# Reading a minibinder interface on ribosomal protein uL18

The binder covered an exposed sheet and its flanking loops on bacterial large ribosomal subunit protein uL18, a surface mixing aromatic rings, basic side chains and accessible backbone. All structures and binding outcomes here were predicted from modeled complexes, and none was measured.

Target sequence: MSRKSRAEIRKAIHRRIRKKVHGTAERPRLAVFRSLKHIYAQIIDDESGRTLVAASTLDKDLRSATGGNIEAAKRVGKAIAEKALAAGITKVVFDRGGYVYHGRVKALIEAAREAGLNKDEVKGKGKDEEK

Starting minibinder, 89 residues: EPLTMTAKEFQELKMEFAEEIGGALDIMNIVAYVLKKRGLLDPKDDESEVSLYDILEVLEELRDDGADPEVAQEVIELMKEVIEEYKNQ

The two are predicted to dock like this:
């Protein structure tokens, strides 16, 4: 009855388009999402739309007392880096997901770098992270 | 009577949503991740089937847990439209 078409829905939300960091198969995008209970990391090839590897606090091995703290974020960051390296992915573009670079997001990204992602690159250069 | 789609169809839907809503790709990839963890989707098997209602349920869980909830809500609205389209087939 009060059904919206896809075109009507898109029209209503189009104004909220965020500028997106773009990843490729050669240098995919590490996207961070956080929620009240969890933090998620995904390494995405934006050209195919496929997630190449993922880690989150849904993994029981990565949980701390809660998935909402700095320690859990560090564990997820280390885990996504280890999965990426095992899959042959050594360089990513970090995507902070529109979050302030602080707290859990910062902890995850720094742990991923410490575990070996983007080795030998200067932090904050264009390929590593867009400004 | 369950409404289902294959993993191949899910991939196509994800790409369609990604063209329509900024941020939808990442949300739908998280949905796939959750469904895989629950044993409800096997992305490596194109013939693997997933319930449209399970997709919607995970979307609603992500929204309610605050995982980019404004984008999640927009994707939910599209997913409800897809469900209505499948009901009419």
């Amino acid at each position: 009855m009060s059904r919206k078409s896809r075109a009507e829905i898109r029209k209503a939300i189009h104004r909220r388009i965020r500028k997106k960091v773009h990843g490729t198969a050669e240098r995919p995008r590490l996207a961070v999402f956080r929620s009240l209970k969890h933090i998620y990391a995904q390494i995405i090839d934006d050209e195919s739309g496929r997630t190449l590897v993922a880690a989150s606090t849904l993994d029981k091995d990565l949980r701390s007392a809660t998935g909402g703290n700095i320690e859990a974020a560090k564990r997820v960051g280390k885990a996504i880096a280890e999965k990426a390296l095992a899959a042959g992915i050594t360089k990513v573009v970090f995507d902070r997901g529109g979050y302030v670079y602080h707290g859990r997001v910062k902890a995850l990204i720094e742990a991923a770098r410490e575990a070996g992602l983007n080795k030998d690159e200067v932090k904050g250069k264009g390929k590593d992270e867009e400004k | 009577e369950p409404l289902t789609m294959t993993a191949k169809e899910f991939q196509e839907l994800k790409m369609e949503f990604a063209e329509e809503i900024g941020g939808a790709l990442d949300i739908m990839n998280i949905v796939a991740y959750v469904l895989k963890k629950r044993g409800l989707l096997d992305p490596k098997d194109d013939e693997s089937e997933v319930s449209l209602y399970d997709i919607l349920e995970v979307l609603e869980e992500l929204r309610d847990d605050g995982a980019d909830p404004e984008v999640a809500q927009e994707v939910i609205e599209l997913m409800k439209e897809v469900i209505e389209e499948y009901k009419n087939q």

The binder's second helix lay across the sheet, with D26 forming a salt bridge to target R29, N29 hydrogen bonding to target G49 and T51, and I30 resting on target F33 and Y40. Each step made substitutions in the template, meaning the best design so far, and was compared with it.

## 1. G22P+Y33H

For the G22P+Y33H variant, binding to the target probably deteriorated. Binder Y33 had lain against target A54, S56 and L58 and hydrogen bonded to target S56 and D59. The shorter histidine kept only A54 and the S56 side chain. Loop residue P22 merely grazed target R16. Reduced reach at position 33 may have mattered, though the pair was not separated. The template stayed.

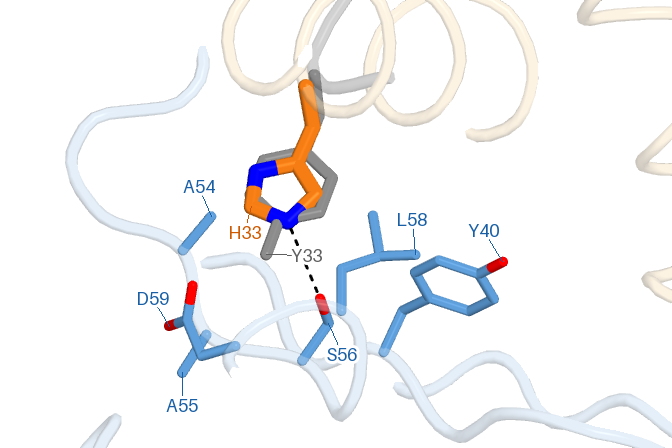
Y33H beside target A54, S56, L58 and D59, with the old side chain gray, the new one orange and target residues blue. Each close-up shows one of several predicted models, with close polar atoms joined by dashes; a bond that most other predictions lack is treated as absent in the text.

## 2. D26N+N29Q

Predicted affinity with D26N+N29Q declined sharply from the template's. No reliable bound arrangement emerged, so new contacts could not be read. Asparagine removed the charge that paired binder D26 with target R29, and glutamine lengthened the side chain that had bonded to target G49 and T51. Either could have been responsible, and both were dropped.

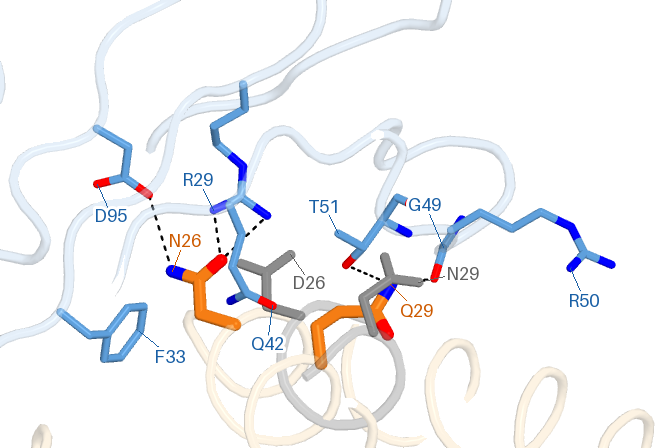
D26N+N29Q with target R29, F33, Q42, G49 and T51.

## 3. G22P+D45N+A67L

Modeled binding of the target improved after G22P+D45N+A67L. In the loop after the binder's third helix, A67 had only brushed target R34 and S35. Leucine reached target Y40, while binder D68 lost its contact with target F33. Binder P22 lightly touched target R16 and R18, and position 45 remained without a steady partner. Covering an aromatic ring with a larger nonpolar side chain plausibly helped, but the credit belonged to the group. All three entered the template.

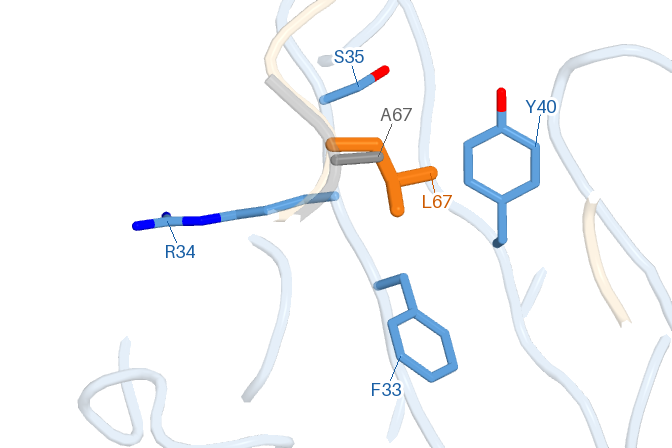
A67L near target F33, R34, S35 and Y40.

## 4. N29P+L78T

The bottom line on N29P+L78T was much poorer predicted binding. Proline touched target I44 but gave up the hydrogen bond to the target G49 backbone. Binder L25 also left G49, and binder I30 and Y33 lost backbone bonds involving target Q42 and S56, respectively. Proline lacks an amide hydrogen and may have distorted the second helix. Position 78, in the fourth helix, made no lasting target contact either way. Neither substitution was kept.

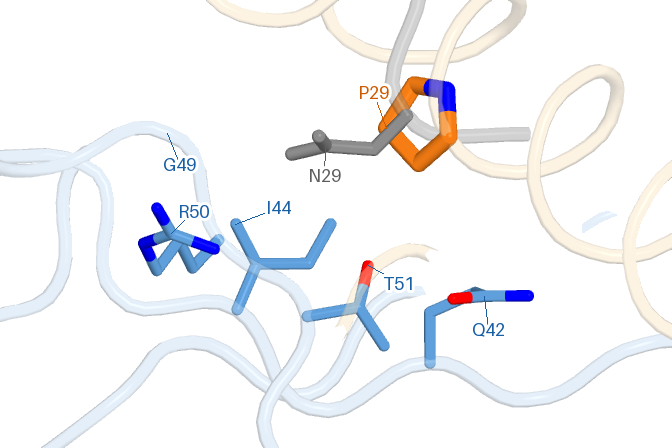
N29P among target Q42, I44, G49 and T51.

## 5. N29Y+D65Y

With N29Y+D65Y, binding probably weakened greatly. The complex could not be modeled with confidence. Binder N29 had bonded to the target G49 backbone, and D65, in the third helix, had hydrogen bonded along the target's S35–K37 loop. Bulky rings may have fitted poorly where small polar groups had sat. The template was retained.

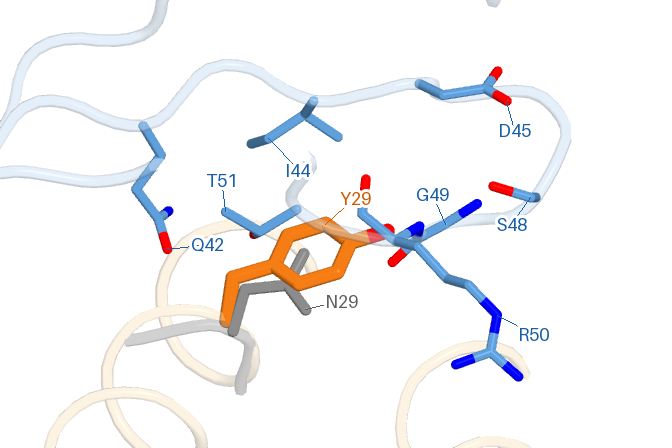
N29Y laid onto the earlier design's pose, with target Q42, I44, G49 and T51.

## 6. Q11M+D26P+L62N

The affinity forecast for Q11M+D26P+L62N fell far below the template's. Again there was no dependable pose. Methionine could not reproduce the hydrogen bond from binder Q11, in the first helix, to the target S48 backbone, and proline offered no charge to target R29. Binder L62 had only skimmed target Y40. The lost polar interactions were the likelier causes, and the set was discarded.

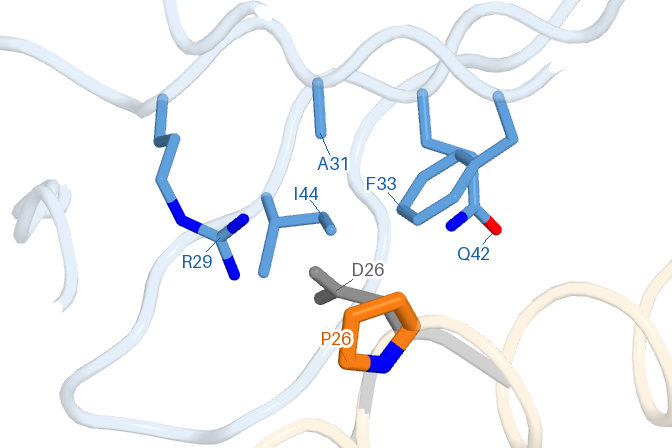
D26P laid onto the earlier design's pose, with target R29, F33 and Q42.

## 7. E1P+D68E

After E1P+D68E, computed binding improved. Binder D68 had no steady partner in the template, whereas glutamate, one methylene longer, lay against target F33 and hydrogen bonded to target Y99. The binder's first residue engaged the target in neither form. Extra reach at 68 was therefore the natural inference, although it was not tested alone. Both were carried forward.

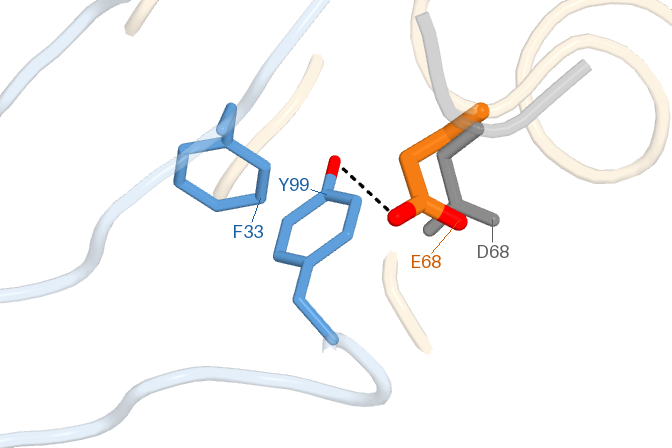
D68E with target F33 and Y99.

## 8. E9Q+D54N

The verdict on E9Q+D54N was improved predicted binding. Neither binder position, in the first and third helices respectively, held a steady target contact before or after. Each substitution replaced an acid with its neutral amide, but the contacts did not explain the gain. This variant became the template.

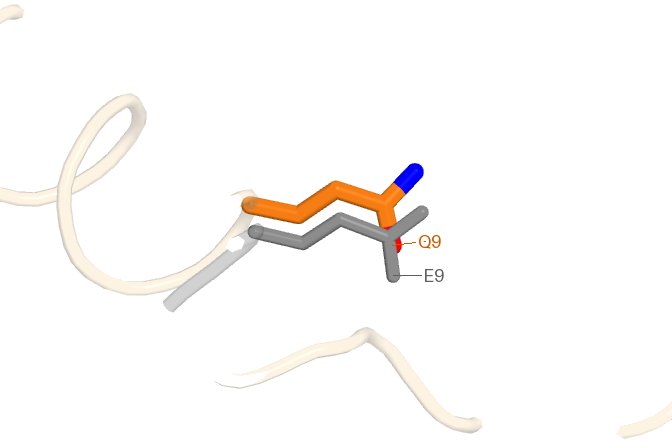
E9Q, with no target residue close enough to be drawn.

## 9. Y33H+E57K

For Y33H+E57K, binding probably deteriorated. Histidine retained target Y40, A54 and S56 but lost target A55, L58 and the S56 backbone bond. Binder N29 gained a bond to target T51, and binder V34 and L67 picked up target L58 and S35, evidently without enough benefit. The charge reversal at 57, in the third helix, involved no steady contact but could still have contributed. The template stood.

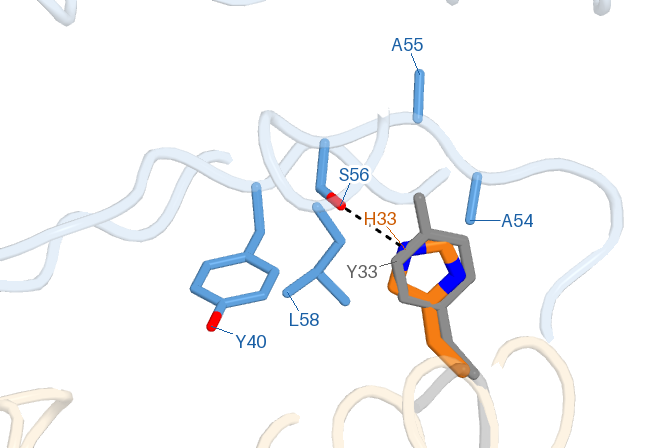
Y33H with target Y40, A54, A55, S56 and L58.

## 10. Y33W+E74S

Predicted affinity declined with Y33W+E74S. Tryptophan covered much of the tyrosine's patch and added target Q42, but lost target L58 and the hydrogen bonds to target S56. Binder I30 also lost its backbone bond to Q42. In the fourth helix, previously unengaged position 74 now touched target I13, and binder E70 formed a salt bridge with target R16. A larger ring apparently did not make up for the missing hydroxyl. The pair was set aside.

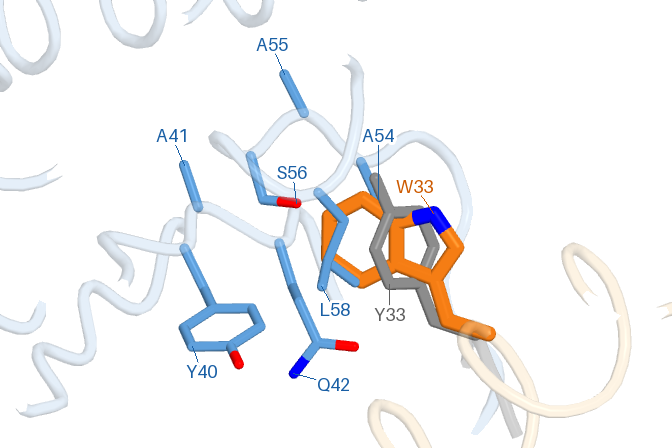
Y33W with target Y40, Q42, A54, S56 and L58.

## 11. I21F+D26W

Modeled binding deteriorated severely after I21F+D26W. No trustworthy placement of the binder was found. Loop residue I21 had lacked a steady target contact, while tryptophan replaced the acid facing target R29 with a large neutral ring. Asparagine, proline and tryptophan at 26 had now all accompanied an uncertain pose, suggesting that the salt bridge outweighed the nearby like charge of target D95. Nothing was adopted.

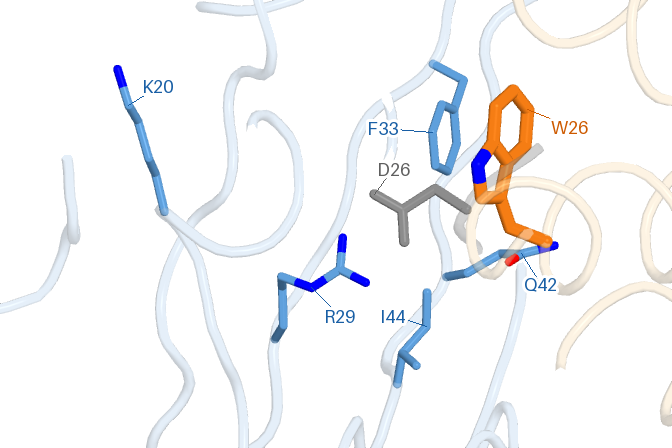
D26W near target R29, F33, Q42 and I44.

## 12. I21F+N29H+L78E

The result for I21F+N29H+L78E was much poorer predicted binding. The binder shifted, with H29 meeting target Q42, I44, G49, R50 and T51, and F21 reaching target R10. Binder Q11 and V71 also found new partners. However, the bonds from binder positions 14 and 29 to the target G49 backbone disappeared, as did the L25 contact there and D26's backbone bond to target Q42. Binder E78 stayed unengaged, though charging a leucine position might have disturbed the fold. The new contacts seemed a poor exchange for the original seating, and the template remained.

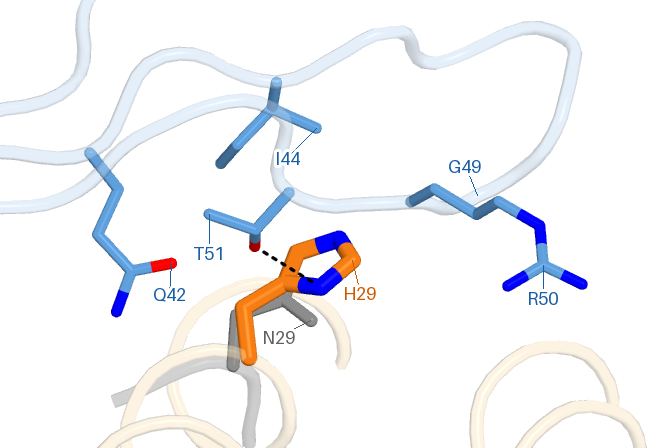
N29H among target Q42, I44, G49, R50 and T51.

## 13. Y33H+K36S

With Y33H+K36S, binding probably persisted about unchanged. Histidine again lost target A55, L58 and the S56 backbone bond, and binder L67 again gained target S35. Position 36, in the second helix, had no steady partner as lysine or serine. The contacts did not explain the difference from step 9, but histidine's cost evidently could be small or offset. The template was not replaced.

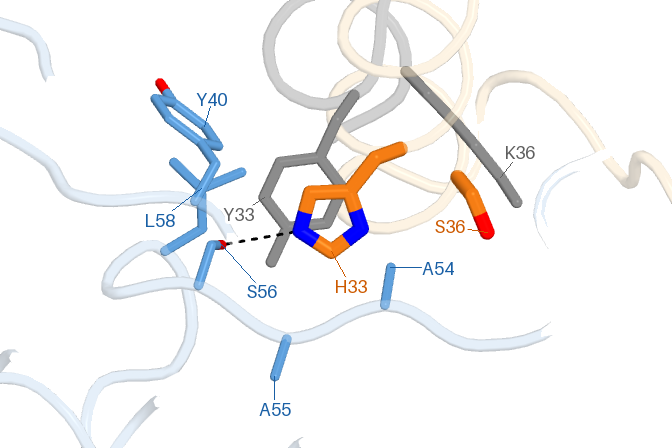
Y33H+K36S with target Y40, A54, S56 and L58.

## 14. Q11Y+I30V+Y33H

Expected affinity with Q11Y+I30V+Y33H dropped steeply. Binder Y11 kept target R50 but lost the S48 backbone bond. The smaller V30 retained target Y40 while releasing F33 and Q42, and H33 lost target L58 and the S56 backbone bond. Binder D26, N29 and E68 also shed contacts. Since histidine had been tolerated in step 13, the substitutions at 11 and 30 probably accounted for much of the loss. All were rejected.

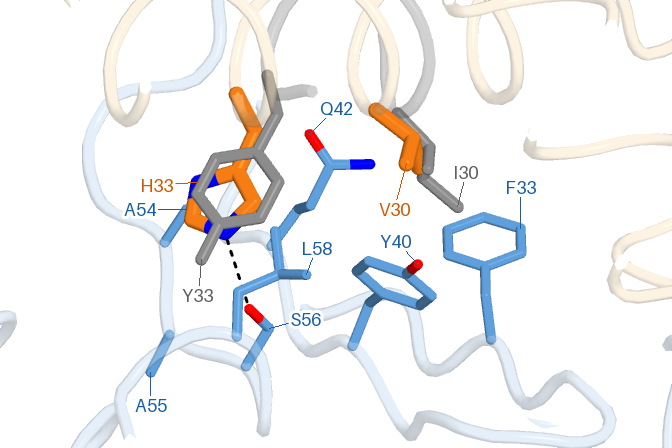
Y33H and I30V with target F33, Y40, Q42, S56 and L58.

## 15. E20D+D65Y

Computed binding deteriorated greatly after E20D+D65Y. At the end of the first helix, D20 turned a glancing contact with target R10 into a salt bridge. Binder Y65 kept the backbone bond to target L36 and still touched target K37, but lost the hydrogen bonds to S35 and the K37 backbone. Binder K37 left target L58, while binder L67, E74 and L78 gained contacts. A compact carboxylate probably suited this target loop better than a ring. The template was kept.

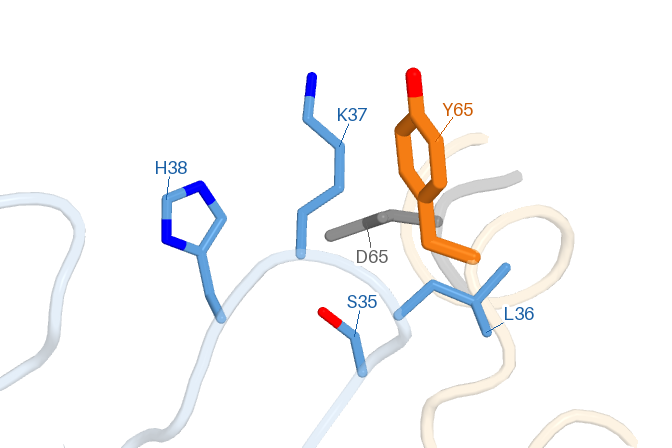
D65Y beside target S35, L36, K37 and H38.

## 16. N29D+E81Q

The bottom line on N29D+E81Q was far poorer predicted binding. Binder D29 bonded to target T51 instead of the G49 backbone. Position 81, in the fourth helix, had no steady contact in either form. Aspartate matches asparagine in size but cannot donate a side-chain hydrogen bond to a backbone carbonyl, a plausible reason for the loss. Neither was carried forward.

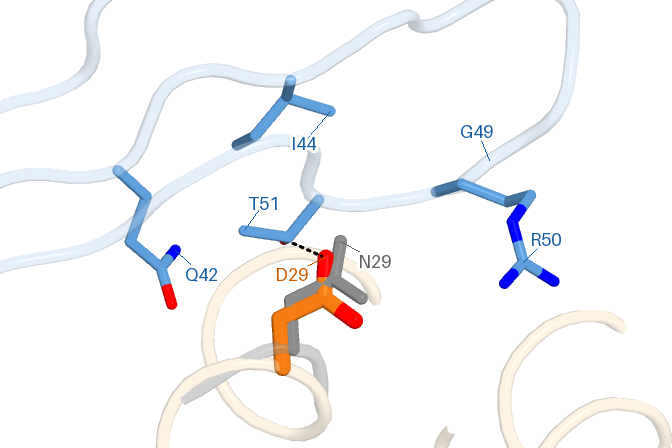
N29D with target Q42, I44, G49 and T51.

## What the target favored

The best design came from step 8, carried E1P+E9Q+G22P+D45N+D54N+A67L+D68E, and was predicted to bind far better than the start, with a confidently modeled interface.

Final sequence: PPLTMTAKQFQELKMEFAEEIPGALDIMNIVAYVLKKRGLLDPKNDESEVSLYNILEVLEELRDDGLEPEVAQEVIELMKEVIEEYKNQ

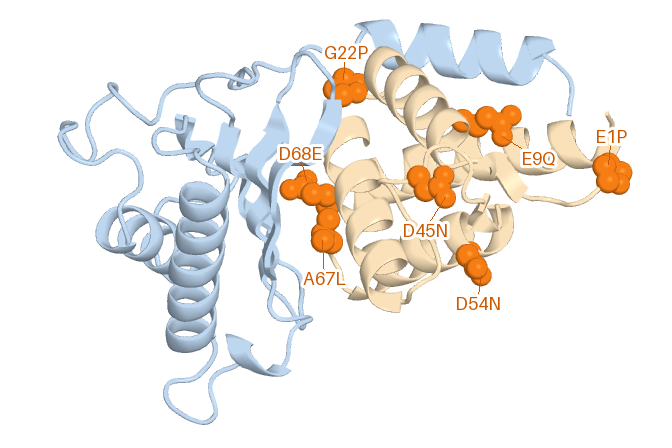
The whole final complex, with the target pale blue, the binder pale orange and side chains differing from the start as orange spheres.

The predictions favored an intact second helix in the binder: an acid at 26 for target R29, asparagine at 29 for the target G49 backbone, and isoleucine at 30 over target F33 and Y40. Tyrosine at 33 offered both packing and bonds to target S56, although histidine was tolerated once.

Around that core, they favored binder Q11 and K14 bonding to the target S48–G49 backbone, aspartate at 65 for the target S35–K37 loop, leucine at 67 on target F33 and Y40, and glutamate at 68 reaching target Y99. Substitutions always came in groups, so these assignments remained inferences. The models argued against neutralizing 26, replacing N29, shrinking 30, or trading the polar groups at 11 and 65 for aromatic bulk, even when new contacts appeared elsewhere.